Mutations in a nanobody designed against toxin Y4kP

The target is the bacterial toxin Y4kP: MQVKWTAKAVADLQAIRRHIEQDKALAARKLVLRIIRLIEEDLTHQPGMGRPGRKQGTRELVISGTPYFVPYLVRGSQLVIIRVLHGAMQWPAEPGNVEG

The starting nanobody, numbered sequentially along its chain, is: QVKLEESGGGLVQAGRSLRLSCAASEHISSLFRMGWFRQAPGKERESVAVIIIFLDITSYADSVKGRFTISRDNAKKTLYLQMNSLKPEDTAVYYCAAKDPDNSNKWSWGQGTQVTVSS

Here is the predicted structure of the unmutated complex.
């Protein structure tokens, strides 16, 4: 499957890297690489492995051992990565907000 | 689709250095991942150095660690590979490759540039 990252999902990965303390920079790098690898190598082969998402038509991949989850959708042969969110963040966003 | 053009290859004596360049048709900052790959005669194409552009995370093949450095110039839309302490085993066609956010699991390839290291 083709993997498409929305601009918001790319920004979320950058934010994860920035929010981890400087003395934990190696852990931030490892977390981000693990998320990317899980999506590109595992989710593409089993696009149904996530749970049914809170937003209709989406699914959510839980990143084991972390508070993060990844809302995504399958559009034909395309796997669209919508966000990479901490579990404490609002999702879906406010009513009427359209996510990519 | 990003277009890539490599340059800077050639014949060089072992122990010397070369710098490869890769001109991109798009701003490098808009790309997901870029890298250098190489293919020696009779062998499969292998990864040499990769950078995840928006995170500035680099990785290298074990065989080139400490000798090769990947870098970029966003203003010039150019990716570089500085290759120091070259060995005859580094002889190969070197390819520039890129992925964009719309297809982050598929490489777009340049045409390649030949590097030949003589002993």
């Amino acid at each position: 499957m083709q993997v498409k990252w929305t601009a918001k999902a790319v920004a979320d990965l950058q934010a994860i890297r920035r929010h981890i303390e400087q003395d934990k920079a190696l852990a931030a790098r490892k977390l981000v690489l693990r998320i990317i690898r899980l999506i590109e190598e595992d989710l593409t082969h089993q696009p149904g492995m996530g749970r049914p998402g809170r937003k209709q038509g989406t699914r959510e991949l839980v990143i084991s051992g972390t508070p993060y989850f990844v809302p995504y959708l399958v559009r034909g042969s395309q796997l669209v990565i919508i966000r990479v969110l901490h579990g404490a963040m609002q999702w879906p966003a406010e009513p009427g907000n359209v996510e990519g | 689709q990003v277009k890539l053009e490599e340059s800077g290859g050639g014949l060089v004596q072992a122990g010397r250095s070369l710098r490869l360049s890769c001109a991109a048709s798009e701003h490098i900052s808009s790309l997901f991942r870029m890298g250098w790959f190489r293919q020696a005669p009779g062998k499969e194409r292998e990864s040499v150095a990769v950078i995840i552009i928006f995170l500035d995370i680099t990785s290298y093949a074990d065989s080139v660690k400490g000798r090769f450095t990947i870098s970029r110039d966003n203003a010039k839309k150019t990716l570089y590979l500085q290759m120091n302490s070259l060995k005859p085993e580094d002889t190969a066609v070197y390819y520039c490759a890129a992925k964009d956010p719309d297809n982050s699991n598929k490489w777009s390839w340049g045409q390649g540039t030949q590097v030949t290291v003589s002993s």

All structures here are predicted, and the binding outcomes are computed from them rather than measured.

The first candidate is L55W, in the binder's CDR2, where leucine rests against target Q14 and V32 and its backbone hydrogen-bonds to R17. The prediction gives reason to expect that L55W weakens binding. The variant has no reliable pose, so its contacts cannot explain why.

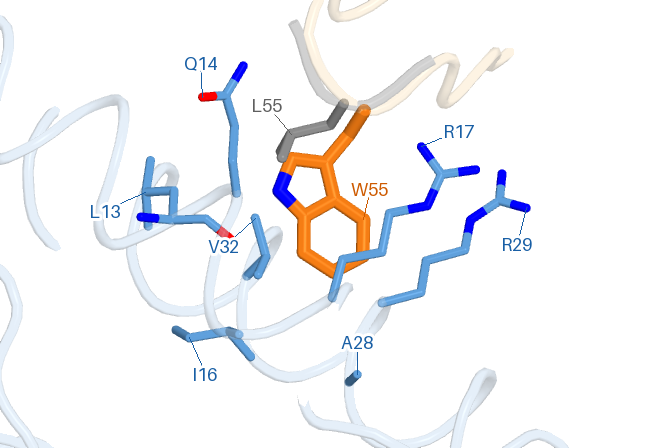
L55W, with the old side chain in gray, the new one in orange, and target residues including Q14, R17 and V32 in blue. Throughout, dashed lines are the polar contacts of just the one model drawn; a bond that most other predictions lack is treated as absent in the text.

F54P replaces a CDR2 phenylalanine that lies against V10, L13 and Q14 on a target helix and makes a backbone hydrogen bond to Q14. With F54P in place, the binder is predicted to underperform the running best. Its placement is uncertain, but proline removes the aromatic surface and may distort the loop.

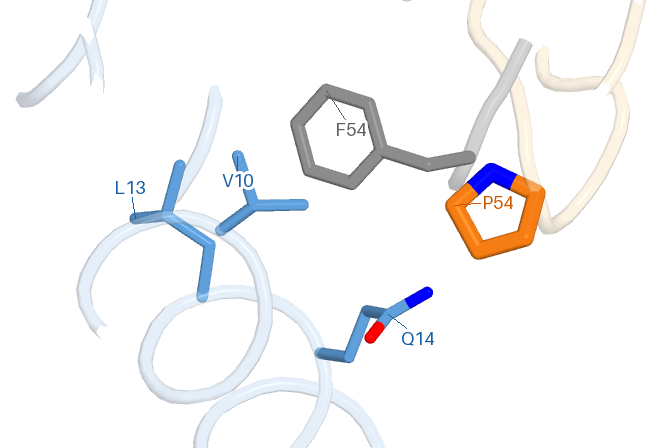
F54P laid onto the earlier pose, beside target V10, L13 and Q14.

L55F puts phenylalanine in place of the leucine touching target Q14 and V32. The L55F variant loses predicted affinity. No dependable pose emerges to show how the ring would sit.

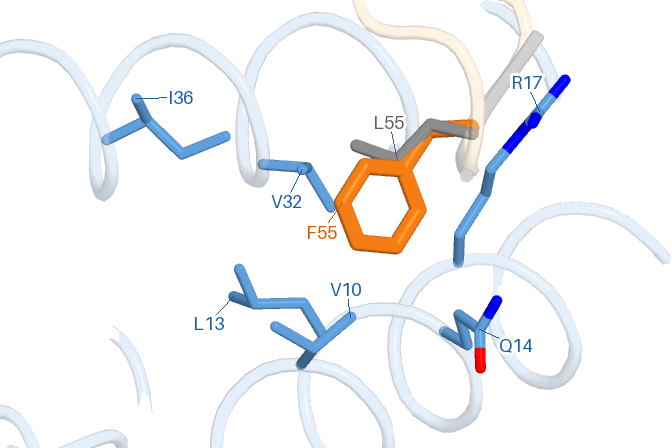
L55F among target residues including L13, Q14, R17 and V32.

F54Y/N103V adds a hydroxyl to the ring facing target V10, L13 and Q14, and replaces a CDR3 asparagine that touches target Q2 and pairs backbones with V3. It would seem that the pair leaves modelled affinity lower. The binding geometry is unresolved, and neither mutation can be blamed alone.

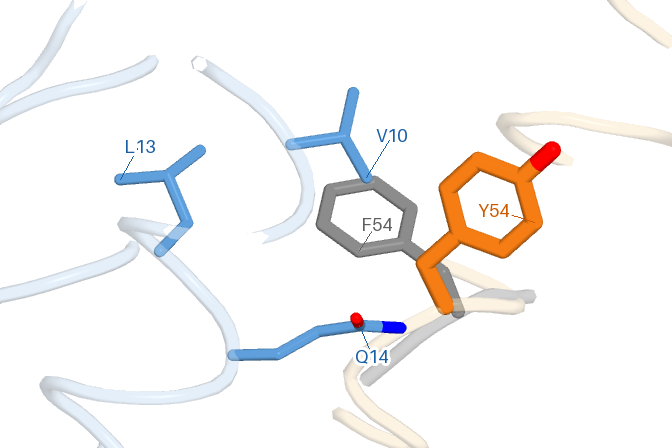
F54Y beside target V10, L13 and Q14.

D102L changes a CDR3 aspartate that only grazes target V3, K4 and Q78. After D102L, the binder is expected to bind more loosely. The new contacts are uncertain, though a hydrophobic side chain may find little to bury itself against at this edge.

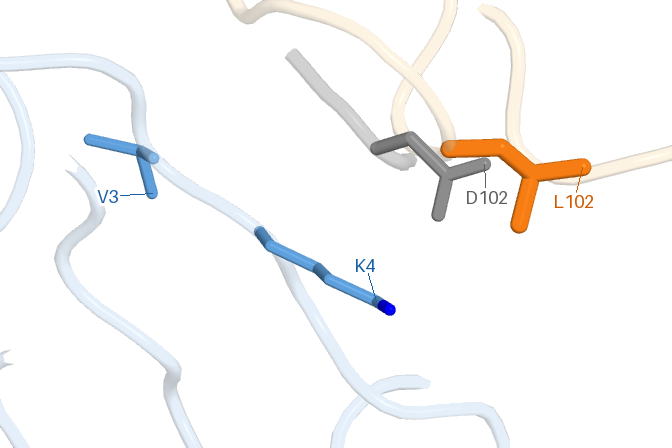
D102L laid onto the earlier pose, near target V3 and K4.

S104W replaces a CDR3 serine that pairs backbones with target V3 and hydrogen-bonds to W5 and E40. The mutation is expected to make binding weaker. The complex is not reliably modelled, but so large a ring could crowd the loop away from the target strand.

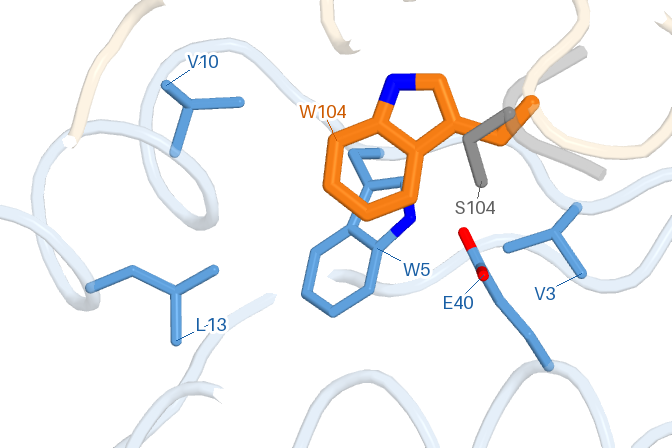
S104W laid onto the earlier pose, with target residues including V3, W5 and E40.

L55H exchanges the leucine against target Q14 and V32 for histidine. With L55H in place, the binder falls short of the running best in the prediction. No trustworthy pose results, although a small polar ring may be a poor partner for V32.

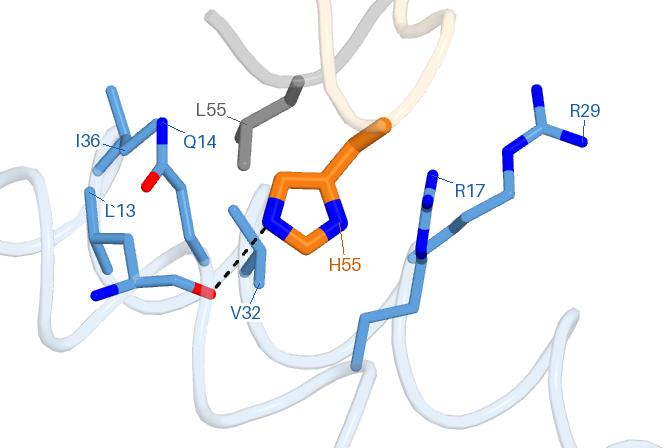
L55H among target residues including Q14, R17 and V32.

I57F/S104V alters the CDR2 isoleucine lying across target R17, R29 and L33, along with the serine bonded to target V3, W5 and E40. The variant roughly keeps its predicted affinity, and the starting design remains the running best. In a shifted pose, binder F57 touches only L33, while V104 trades the hydrogen bonds for packing against target W5 and V10. Binder F32, F54 and L55 rearrange their contacts, and P101 loses its backbone bond to target W5. New nonpolar contacts may offset the lost bonds.

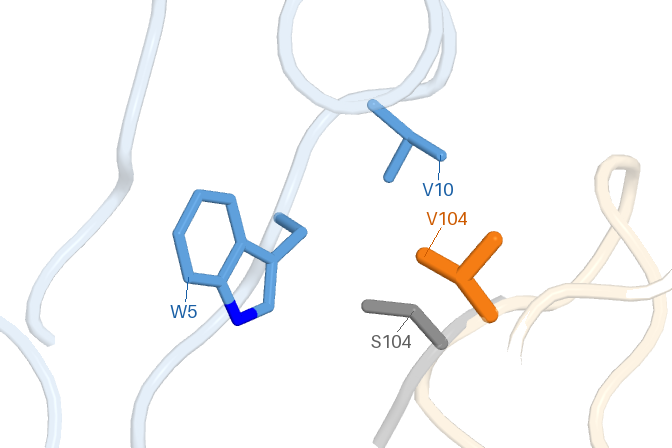
S104V beside target W5 and V10, with the old binder laid onto the new pose.

I52Y replaces a CDR2 isoleucine that scarcely reaches target L33 and I36. It would seem that I52Y leaves predicted affinity higher, and it is carried forward. The tyrosine packs against both residues, suggesting that its longer side chain closes a gap over this hydrophobic helix face.

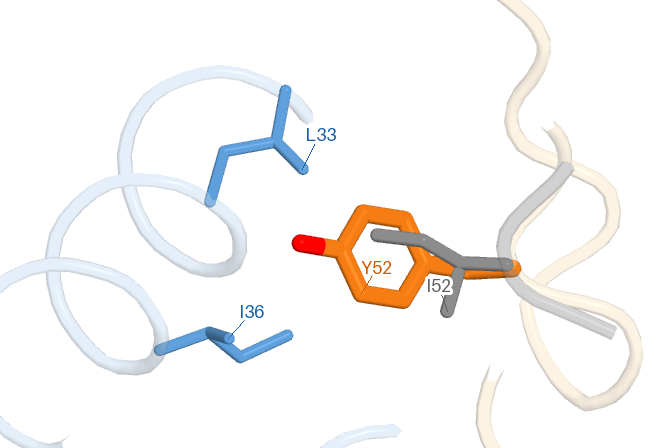
I52Y beside target L33 and I36.

L55Y changes the leucine that now contacts target L13, Q14 and V32 and retains its backbone bond to R17. After L55Y, the binder is predicted to bind far more loosely. Without a credible pose, the cause remains open.

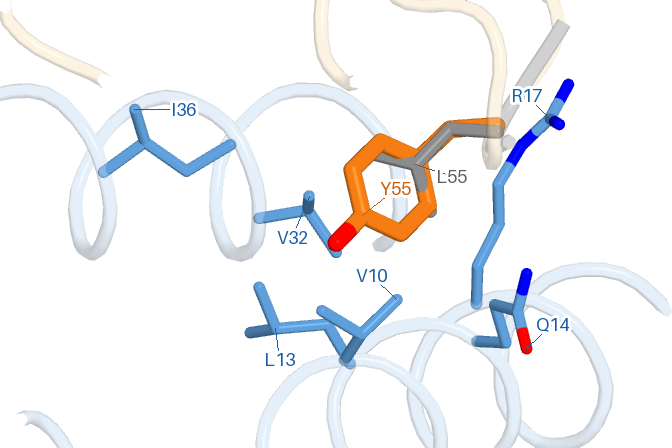
L55Y among target residues including L13, Q14, R17 and V32.

D102S replaces the CDR3 aspartate, whose backbone now hydrogen-bonds to target Q2. The model gives reason to expect stronger binding, and D102S joins I52Y in the running best. Serine keeps the bond, and binder F32 gains contact with target L13. A small, neutral, polar residue may let the loop settle better, although the local contacts do not explain the gain.

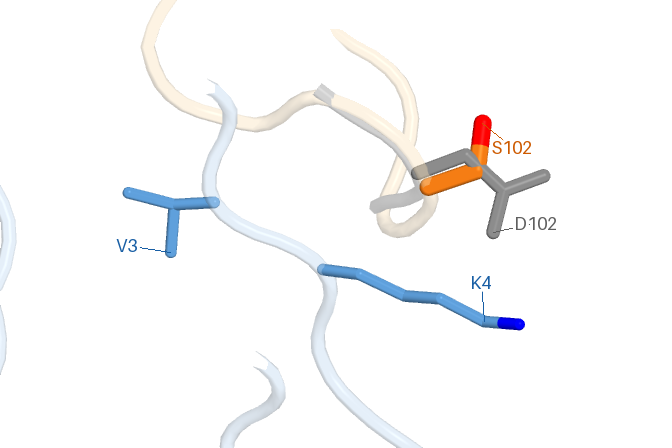
D102S near target V3 and K4.

I57V shortens the isoleucine spanning target R17, R29 and L33. With I57V in place, the binder is computed to underperform the running best by a wide margin. Valine retains only R29, and binder L55 loses its packing against target L13 and Q14. The isoleucine may therefore help seat the surrounding loop.

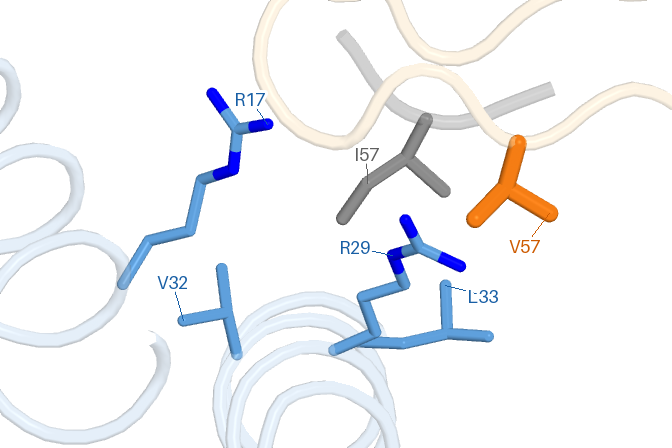
I57V with target R17, R29, V32 and L33.

I57E puts a negative charge at the same site against target R17, R29 and L33. The I57E variant suffers a large loss of predicted affinity. Glutamate merely brushes R29 and L33, while binder L55 loses contact with target L13 and Q14 and its bond to R17. Despite the nearby arginines, this site appears to need nonpolar bulk.

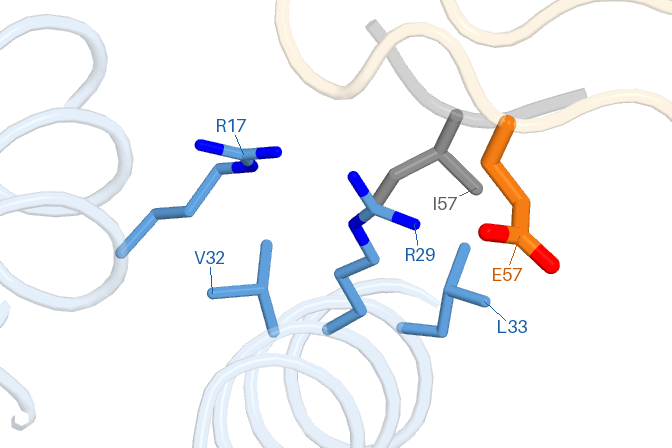
I57E with target R17, R29, V32 and L33.

D56Y replaces a CDR2 aspartate whose backbone hydrogen-bonds to target R17. It would seem that D56Y leaves computed affinity much lower. Tyrosine loses the bond and hardly meets R17, binder F32 parts from target L13, and a salt bridge between binder K99 and target E40 disappears. Aspartate may support a loop shape on which these contacts depend.

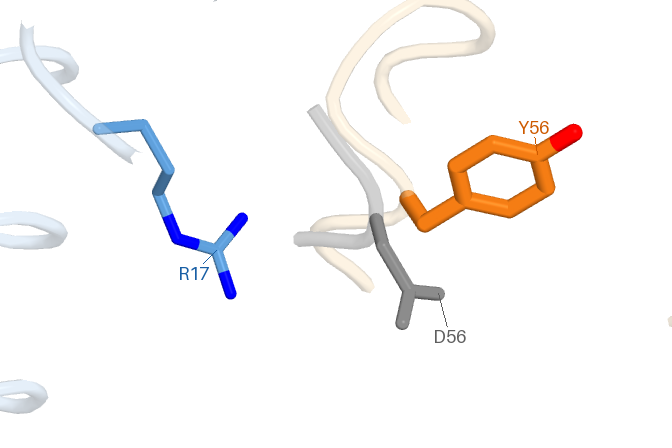
D56Y beside target R17.

F32L/Y52V shrinks two aromatic residues: CDR1 F32, which contacts target W5, L13 and I36, and Y52, which covers target L33 and I36. After these mutations, the binder is expected to bind far more loosely. No pose is well defined. Lost hydrophobic packing is a plausible cause, but the two effects cannot be separated.

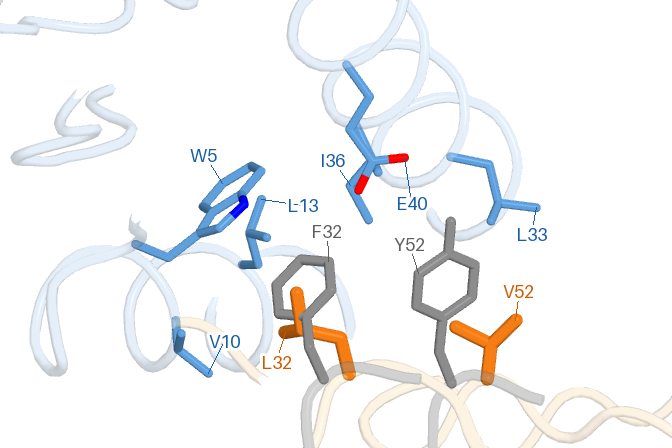
F32L/Y52V with target residues including W5, L13, L33 and I36.

L55W/S104T changes the leucine now packed against target L13, Q14, R17 and V32, and the serine bonded to target V3, W5 and E40. The pair is expected to strengthen binding and is carried forward. Binder W55 reaches target W5, V10, L13, Q14, V32 and I36, hydrogen-bonds to the V10 backbone and keeps its backbone bond to R17. Binder T104 bonds to the target V3 backbone but not to W5 or E40.

Elsewhere, binder R33 regains the starting design's salt bridge to target E40, I57 meets target V32 and S59 hydrogen-bonds to target R37. Binder F32 and F54 both give up target L13, and F32 also leaves target I36. Tryptophan may be filling the space between the helices, but neither mutation can take sole credit. Since L55W alone fares worse in the starting design, its effect probably depends on S104T, I52Y or D102S.

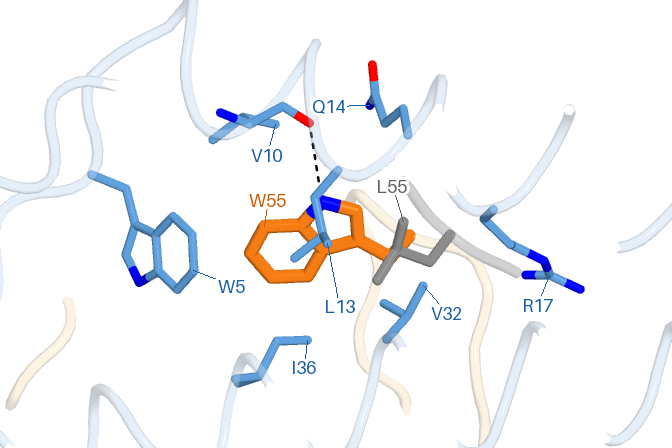
L55W among target W5, V10, L13, Q14, R17, V32 and I36.

The best design overall, I52Y/L55W/D102S/S104T, has a confidently modelled interface and is predicted to bind far better than the start: QVKLEESGGGLVQAGRSLRLSCAASEHISSLFRMGWFRQAPGKERESVAVIYIFWDITSYADSVKGRFTISRDNAKKTLYLQMNSLKPEDTAVYYCAAKDPSNTNKWSWGQGTQVTVSS

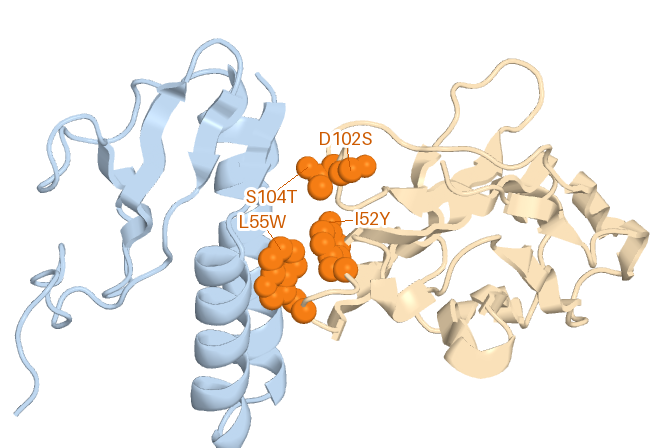
The final complex, with the target in pale blue, the binder in pale orange and the side chains that differ from the start as orange spheres.

The predictions favor a binder whose CDR2 covers the target's hydrophobic helix faces: tyrosine at 52 against L33 and I36, phenylalanine at 54 against V10, and a sizeable nonpolar residue such as isoleucine at 57 against R29 and V32. At 55, tryptophan is favored only alongside the other retained mutations; otherwise leucine beats every ring tried. In CDR1, F32 covers target W5. Polar contacts surround this core, joining binder R33 to target E40, S59 to target R37 and the backbone at 54 to 56 to target Q14 and R17. Along the target's N-terminal strand, CDR3 does best with small polar residues, serine at 102 and serine or threonine at 104, while N105 contacts target Q2 and V3.

The predictions disfavor proline at 54, tyrosine at 56, a shorter or acidic side chain at 57, leucine at 102, tryptophan at 104, and shrinking the rings at 32 and 52 together.